Designing a nanobody against a RelE/ParE family toxin

Target, a type II toxin-antitoxin system RelE/ParE family toxin from Myxococcota (possibly one domain of it): MTTVVVVADAEEQLTEIVHWWFEHRREAPMLVLEEFERCVTLLEHTPDVGTSFRRARIPGVRRVLLGRTKHFVYYVHDAAHDVVYVIAVWGAPLGGDPLLRTPR

Starting nanobody: QVQLQESGGGLVQPGGSLRLSCAASGSTFNIRQMGWYRQAPGKQREQVATIYVLGFTKYADSVKGRFTISRDNAKNTVYLQMNSLKPEDTAVYYCNAIRLIGPFGAEHSWGQGTQVTVSS

The predicted pose of the binder on its target:
């Protein structure tokens, strides 16, 4: 079972998204966090499930769509060490939605 | 290097409770997650509970609703509150920490383990 690690930039992005969802989606305030947790479980068991995202400057980036909240989880699978690094969480419908970027 | 010290294990009756503690020391900056694993005799080590820096948590299905992981950042300590204990919870419980040491470098640290025995 693969270890999933959330890097600092991705954690900050997720924090902002979760806070926004809690404040502005009161009918389902925890939905984005719940989808992220299921995504972590998916990546632990099936680390190569995501689709390739070649617009990143980092090689080997993949992404998984969180289907209900429409956020992408961007990650790199280090197969040699059996680790997935979650490097970004991005998506709509944040007001003034940020451009999707790899962390730098 | 991170050093981890578990405590709080012991013998308890079915339905009882225990609270495990894991204190982290050494190079504790940039720890991204801490958690608990367990290993019963003849079985593989399995994940029990993980807490991330933001405070969200993930549990093994077998312990959901019975176990709670929490953290005291001031003490660099994580706790596992174990309620409604069952004989199948009998295992050595290991604390784990993962620290980032670069953009794509992870350092895994393990404690020595603490025995939990659930027996009537």
């Amino acid at each position: 079972m693969t270890t999933v690690v959330v890097v600092a930039d991705a954690e900050e992005q997720l924090t902002e998204i979760v806070h926004w969802w809690f404040e502005h989606r009161r009918e389902a305030p925890m939905l984005v966090l719940e989808e992220f947790e299921r995504c972590v479980t998916l990546l632990e068991h099936t680390p190569d499930v995501g689709t390739s995202f070649r617009r990143a400057r980092i090689p080997g980036v993949r992404r998984v769509l969180l289907g209900r909240t429409k956020h992408f989880v961007y990650y790199v699978h280090d197969a040699a060490h059996d680790v997935v690094y979650v490097i970004a969480v991005w998506g709509a419908p944040l007001g003034g939605d940020p451009l999707l970027r790899t962390p730098r | 290097q991170v050093q981890l010290q578990e405590s709080g294990g012991g013998l308890v009756q079915p339905g009882g409770s225990l609270r495990l503690s894991c204190a982290a020391s050494g190079s504790t900056f940039n720890i991204r997650q801490m958690g608990w694993y367990r290993q019963a005799p003849g079985k593989q080590r399995e994940q029990v509970a993980t807490i991330y820096v933001l405070g969200f948590t993930k549990y093994a299905d077998s312990v959901k609703g019975r176990f709670t992981i929490s953290r005291d950042n001031a003490k660099n300590t994580v706790y596992l509150q174990m309620n409604s204990l069952k004989p199948e919870d009998t295992a050595v419980y290991y604390c784990n920490a993962i620290r980032l040491i670069g953009p794509f470098g992870a350092e895994h640290s393990w404690g020595q383990g603490t025995q939990v025995t659930v027996s009537s």

The site spans target helices bearing Glu11, Leu33, Phe36, Glu37 and Glu44, and strands bearing Val4, Val6 and Tyr85. The nanobody's CDR1 and CDR2 loops meet the helices and first strand, while CDR3 lies against Tyr85. Numbering is sequential along each chain, with no antibody scheme. Mutated residues always belong to the binder, and their contact partners to the target. Each variant is made from and compared with the working design, the best so far. All structures and effects on binding are a model's presumably reasonable estimates, not measurements.

Variant 1. In CDR1, Arg32 touches Val5 and Ala8, hydrogen-bonds to Val6's backbone and salt-bridges Glu11. Leu54 in CDR2 meets Glu11 and Thr15, and Phe104 in CDR3 meets target Ile58, Val76 and Tyr85. What does R32A+L54F+F104L do? Prediction: It ranks worse. Ala32 only grazes the target, Phe54 gains a backbone hydrogen bond to Glu11, and Leu104 touches Tyr85 and target Pro103. The lost salt bridge may matter, but no mutation is isolated.

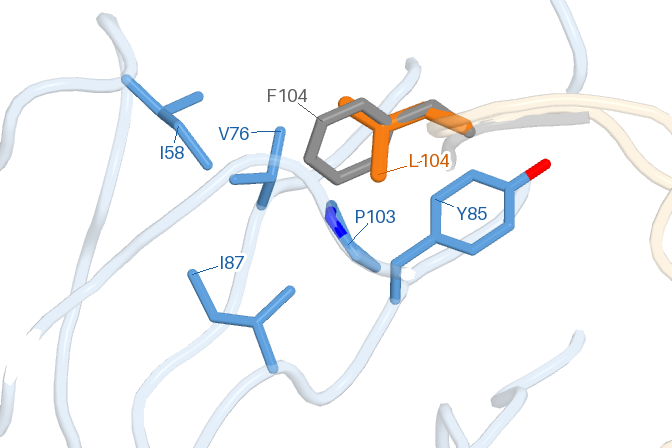
F104L beside target Ile58, Val76, Tyr85 and Pro103, with the old side chain gray, the new one orange and target residues blue. Here and below, any dashes link polar atoms that lie close in one sampled model; the text goes by what most predictions agree on, which may be fewer bonds.

Variant 2. Phe56 in CDR2 rests against helix residues Leu33, Phe36 and Glu37. How does F56Y fare? Prediction: It ranks far worse, and the model cannot place the binder reliably. The added hydroxyl may be hard to accommodate on this largely nonpolar patch.

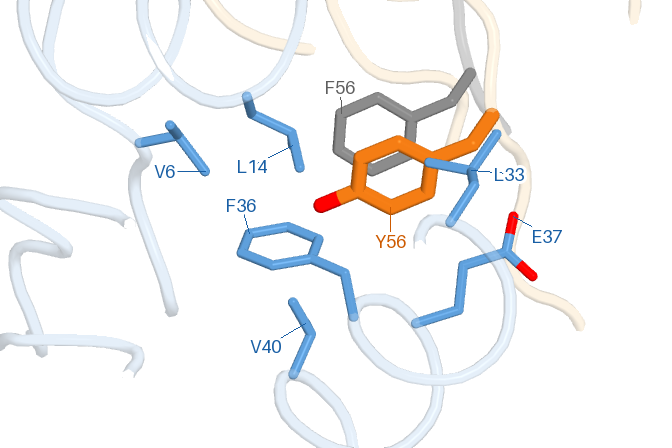
F56Y with target Leu33, Phe36, Glu37 and Val40.

Variant 3. Gly105 in CDR3 only brushes Tyr85. What follows from G105T? Prediction: The variant ranks better and becomes the working design. Thr105 forms a backbone hydrogen bond to Tyr85, while binder Tyr52 gains contact with Val6 and binder Lys58 with Glu37. Threonine, less flexible than glycine, may steady the loop against the strand.

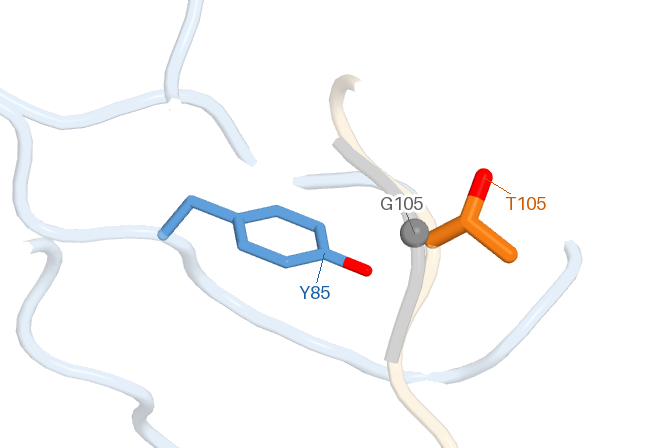
G105T with target Tyr85.

Variant 4. Tyr59 in CDR2 grazes Glu37, and His108 in CDR3 touches Thr3. Phe104 meets target Ile58, Val76, Tyr85, Thr102 and Pro103. How does Y59E+F104Y+H108Y compare? Prediction: It ranks about the same and is not kept. Glu59 has no lasting partner, Tyr108 skims Thr3 and Val83, and Tyr104 retains the old contacts except Ile58. These side chains may have some latitude, or their effects may cancel.

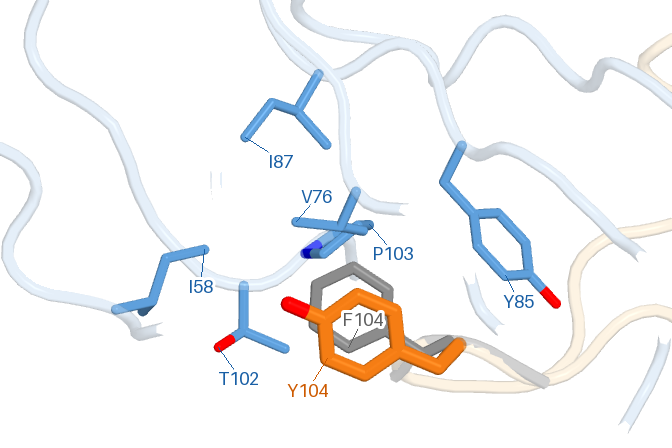
F104Y with target Ile58, Val76, Tyr85, Thr102 and Pro103.

Variant 5. Val53 in CDR2 lies against Glu11. What happens with V53R? Prediction: This ranks better and is carried forward. Arg53 keeps the contact and adds a salt bridge, so complementing the acidic side chain is the likely benefit. Nearby, binder Tyr52 gains a hydrogen bond to Val4's backbone, and binder Phe56 trades Leu33 for Val40.

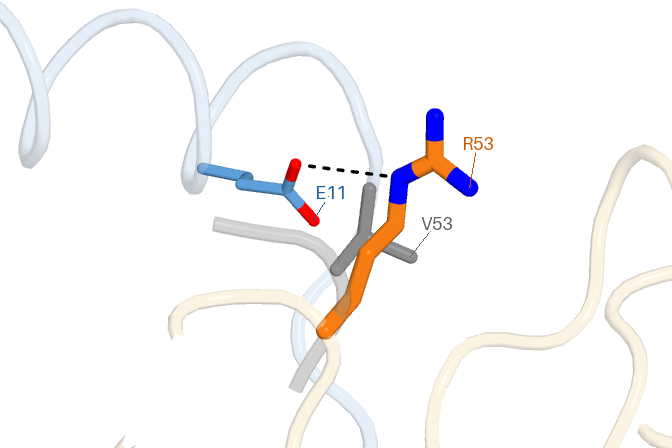
V53R with target Glu11.

Variant 6. Gln33 in CDR1 hydrogen-bonds to the backbone of Val4. What is the effect of Q33K? Prediction: The result ranks far worse. Lys33 keeps the bond, so the contacts do not explain the drop. A positive charge may be poorly accommodated against this uncharged stretch of strand.

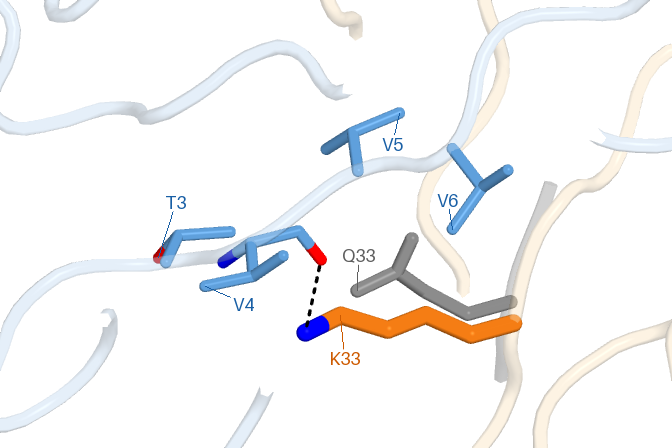
Q33K with target Thr3, Val4, Val5 and Val6.

Variant 7. Arg53 salt-bridges Glu11, Leu54 touches the same residue, and Leu100 in CDR3 rests on Val7 and Tyr85. Where does R53H+L54Y+L100N land? Prediction: It ranks far worse, with no dependable binding geometry. Histidine is mostly uncharged, tyrosine adds bulk, and asparagine brings a polar group to a hydrophobic contact. Any of these could contribute.

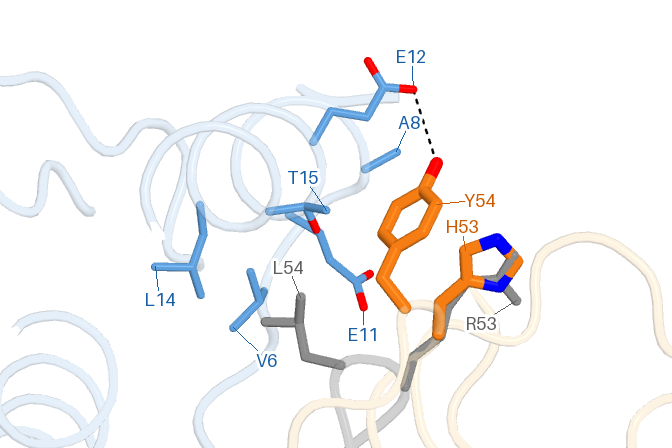
L54Y and R53H with target Ala8, Glu11, Leu14 and Thr15.

Variant 8. Gln33 bonds to Val4's backbone, Leu54 touches Glu11, and Phe104 meets target Ile58, Val76, Tyr85 and Pro103. What does Q33I+L54P+F104L give? Prediction: The combination ranks far worse, and its placement is uncertain. Proline restricts the backbone and could distort CDR2, though this variant alone cannot single it out.

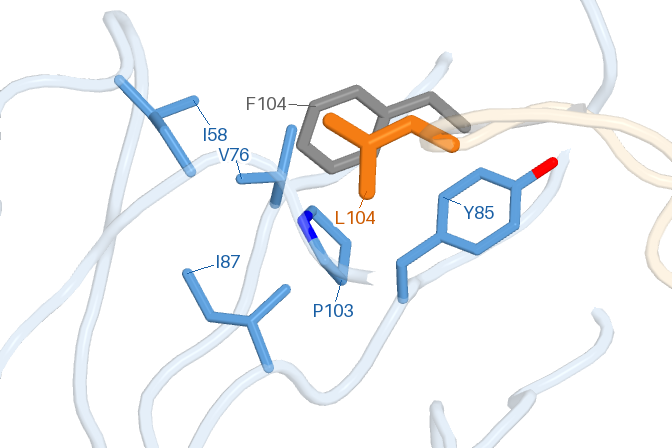
F104L with target Ile58, Val76, Tyr85 and Pro103.

Variant 9. Arg53 pairs with Glu11, Ile101 in CDR3 has no lasting target contact, and Phe104 sits in the patch around Tyr85. How does R53V+I101V+F104L fare? Prediction: It ranks worse. Val53 only grazes Glu11, Val101 remains without a partner, and Leu104 loses target Ile58. Binder Tyr52 also loses its bond to Val4. Giving up the salt bridge is a plausible cause, in line with variant 5.

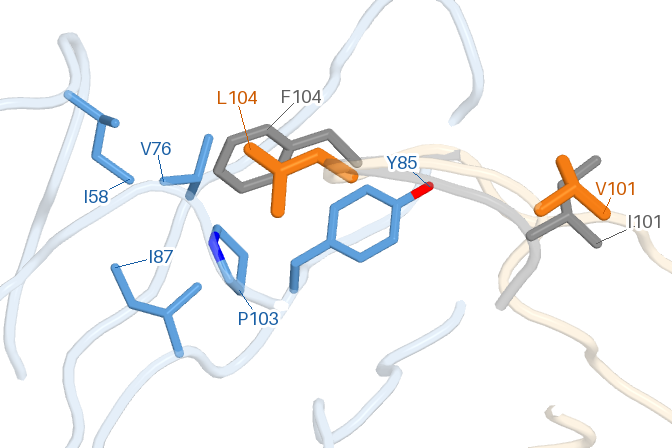
F104L and I101V with target Ile58, Val76, Tyr85 and Pro103.

Variant 10. Phe104 touches target Ile58, Val76, Tyr85 and Pro103, with a backbone hydrogen bond to Tyr85. What does F104L do alone? Prediction: The ranking is essentially unchanged, and the working design stays. Leu104 keeps everything but the Ile58 contact, so an aromatic ring seems unnecessary here. This suggests that the other mutations drove the loss in variant 9.

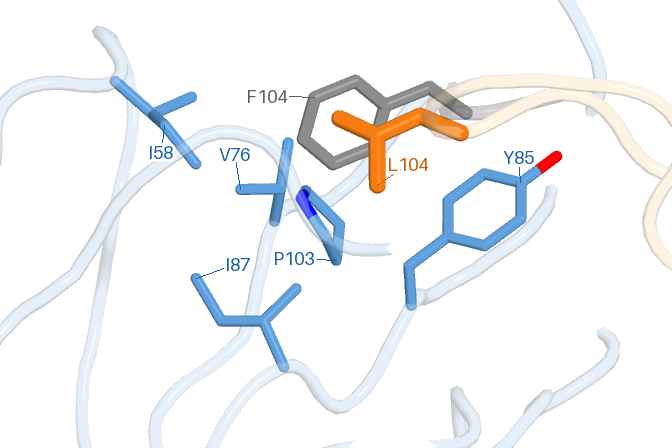
F104L with target Ile58, Val76, Tyr85, Ile87 and Pro103.

Variant 11. Gln33 bonds to Val4, Leu100 rests on Val7 and Tyr85, and binder Pro103 in CDR3 touches target Thr102. What comes of Q33F+L100F+P103Q? Prediction: It ranks far worse, and the model finds no convincing complex. The new rings may crowd the strands, or removing proline may loosen CDR3, but these effects cannot be separated.

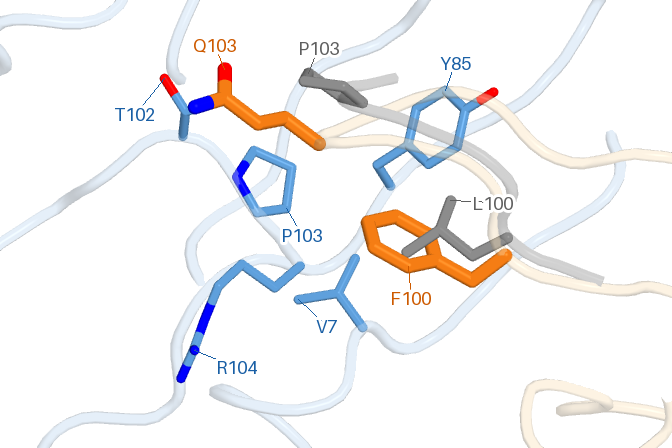
L100F and P103Q, laid onto the earlier design's pose, with target Val7, Tyr85, Thr102 and Pro103.

Variant 12. Tyr52 in CDR2 touches Val6 and hydrogen-bonds to Val4's backbone. How does Y52M compare? Prediction: The variant ranks far worse. Met52 touches Val6 and Val40 but has no hydroxyl, and both its bond to Val4 and that of binder Gln33 disappear. Nonpolar contact apparently cannot replace this anchoring to the strand.

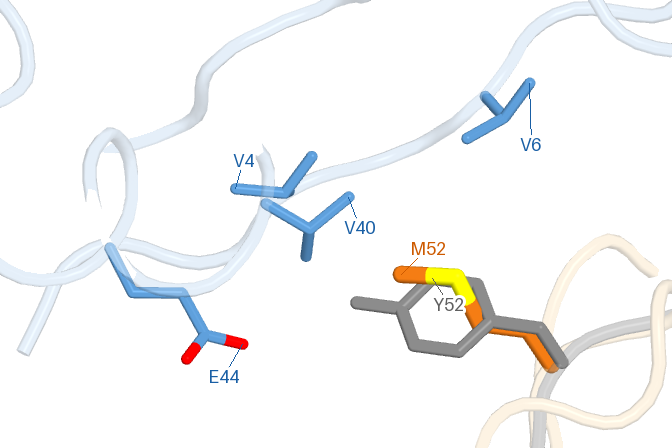
Y52M with target Val4, Val6, Val40 and Glu44.

Variant 13. Leu54 lies against Glu11. What happens with L54Y alone? Prediction: It ranks worse. Tyr54 reaches Leu14 as well as Glu11, but binder Tyr52 loses its hydrogen bond to Val4, and binder Lys58 its bond to Thr41. This ring may shift CDR2 at a cost exceeding its added contact.

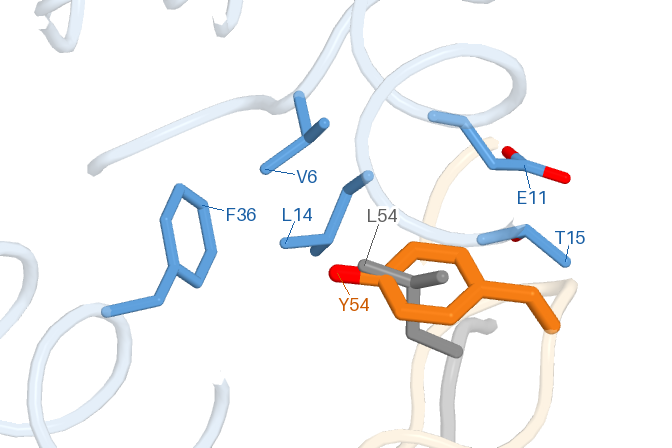
L54Y with target Val6, Glu11, Leu14, Thr15 and Phe36.

Variant 14. Thr105 makes a backbone hydrogen bond to Tyr85. What does the reversion T105G do? Prediction: With glycine back, the design ranks far worse. Gly105 still makes the bond, so the contacts do not account for the loss. Together with variant 3, this suggests that threonine helps by shaping the loop.

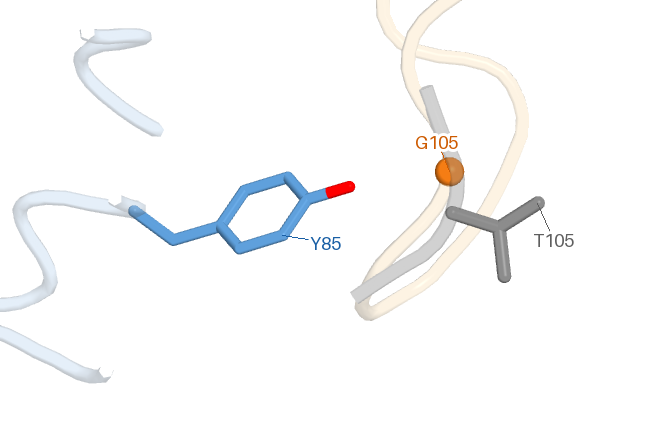
T105G with target Tyr85.

Variant 15. Arg53 lies along Glu11 and salt-bridges it. What is the effect of R53L? Prediction: It ranks far worse. Leu53 makes a backbone hydrogen bond to Glu11 but no salt bridge, while binder Tyr52 loses its Val4 bond and binder Phe56 leaves Glu37. Arginine's charge and reach probably help position the whole loop.

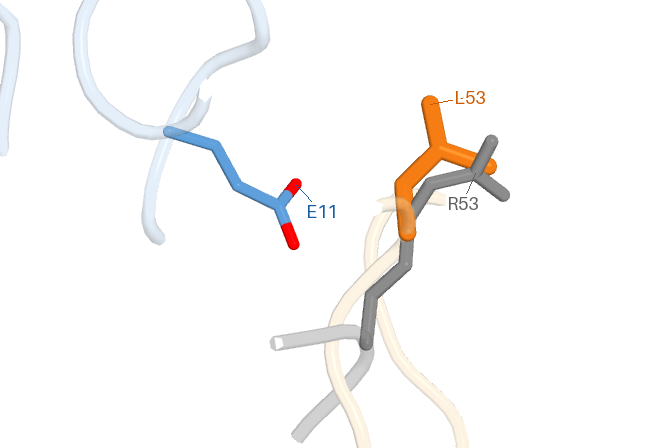
R53L with target Glu11.

Variant 16. Binder Lys58 in CDR2 touches Val40, hydrogen-bonds to Thr41 and salt-bridges Glu44. In CDR3, Pro103 touches Thr102, and Ala106 lies against Tyr85 with a backbone hydrogen bond. How does K58Y+P103S+A106P fare? Prediction: This ranks far worse, with no trustworthy placement. Tyrosine cannot form the salt bridge, serine frees the loop, and proline lacks a backbone NH to donate. Which matters most is unresolved.

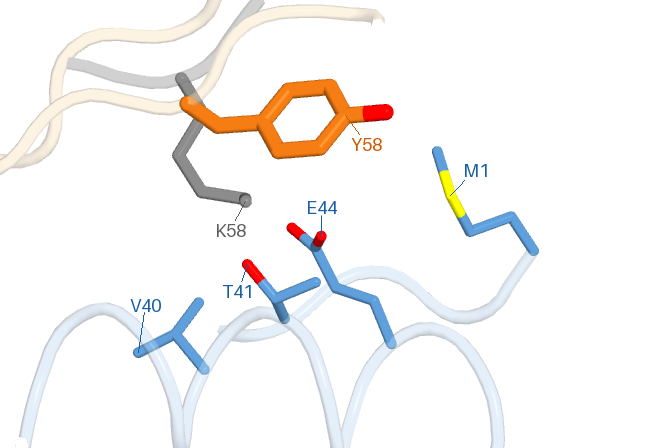
K58Y with target Met1, Val40, Thr41 and Glu44.

Variant 17. Gln33 bonds to Val4's backbone, Leu54 touches Glu11, and Phe104 meets target Ile58, Val76, Tyr85 and Pro103. What does Q33I+L54W+F104L give? Prediction: It ranks better and becomes the working design. Trp54 contacts Val6, Leu14, Leu33 and Phe36 and hydrogen-bonds to Glu37. Ile33 only skims the first strand, and Leu104 again loses Ile58. Variant 8 differs solely by proline at 54, so tryptophan is clearly preferred there in this combination. Its broad ring probably fills a hydrophobic pocket that tyrosine only partly reaches, although Ile33 may also contribute.

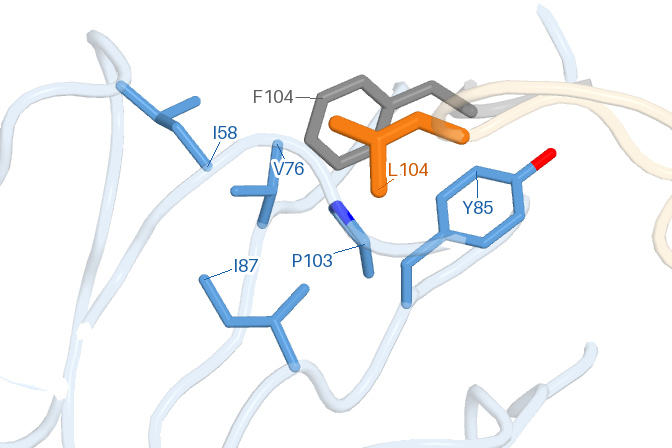
F104L with target Ile58, Val76, Tyr85 and Pro103.

The best design overall is variant 17, carrying Q33I+V53R+L54W+F104L+G105T. It ranks far better than the start, and its predicted interface is confident.

Final nanobody: QVQLQESGGGLVQPGGSLRLSCAASGSTFNIRIMGWYRQAPGKQREQVATIYRWGFTKYADSVKGRFTISRDNAKNTVYLQMNSLKPEDTAVYYCNAIRLIGPLTAEHSWGQGTQVTVSS

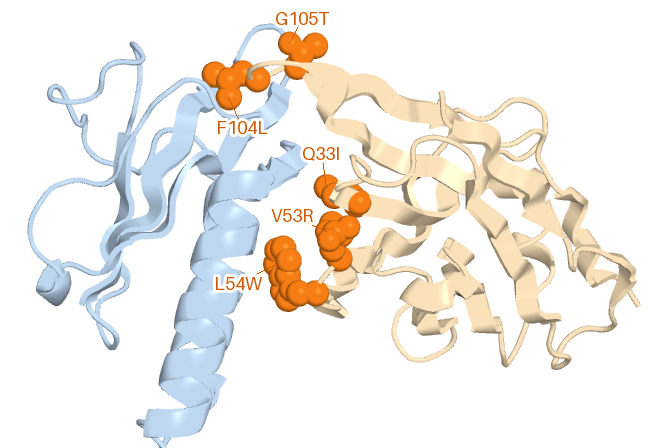
The whole final complex, with the target pale blue, the binder pale orange and side chains that differ from the start as orange spheres.

The predictions favor a binder that pairs positive charges with the target's helix glutamates and covers the hydrophobic surface nearby. Binder Arg32 and Arg53 engage Glu11, and Lys58 engages Thr41 and Glu44, with Arg53 the best tested of these. Binder position 54 favors tryptophan, alongside Ile33 and Leu104, reaching toward target Leu14, Leu33 and Phe36. Position 52 favors tyrosine bonded to the target's Val4 backbone, and position 56 favors phenylalanine. In CDR3, Leu100 and either leucine or phenylalanine at 104 provide nonpolar contact around target Tyr85, backbone hydrogen bonds from 104 and 106 hold the loop there, and 105 favors threonine.

The predictions disfavor lysine at binder position 33, methionine at 52, valine or leucine at 53, tyrosine or proline at 54, tyrosine at 56 and glycine at 105. Replacing Arg32, Lys58, Leu100, Pro103 or Ala106 in the binder also looks risky, though those changes are tested only in combinations.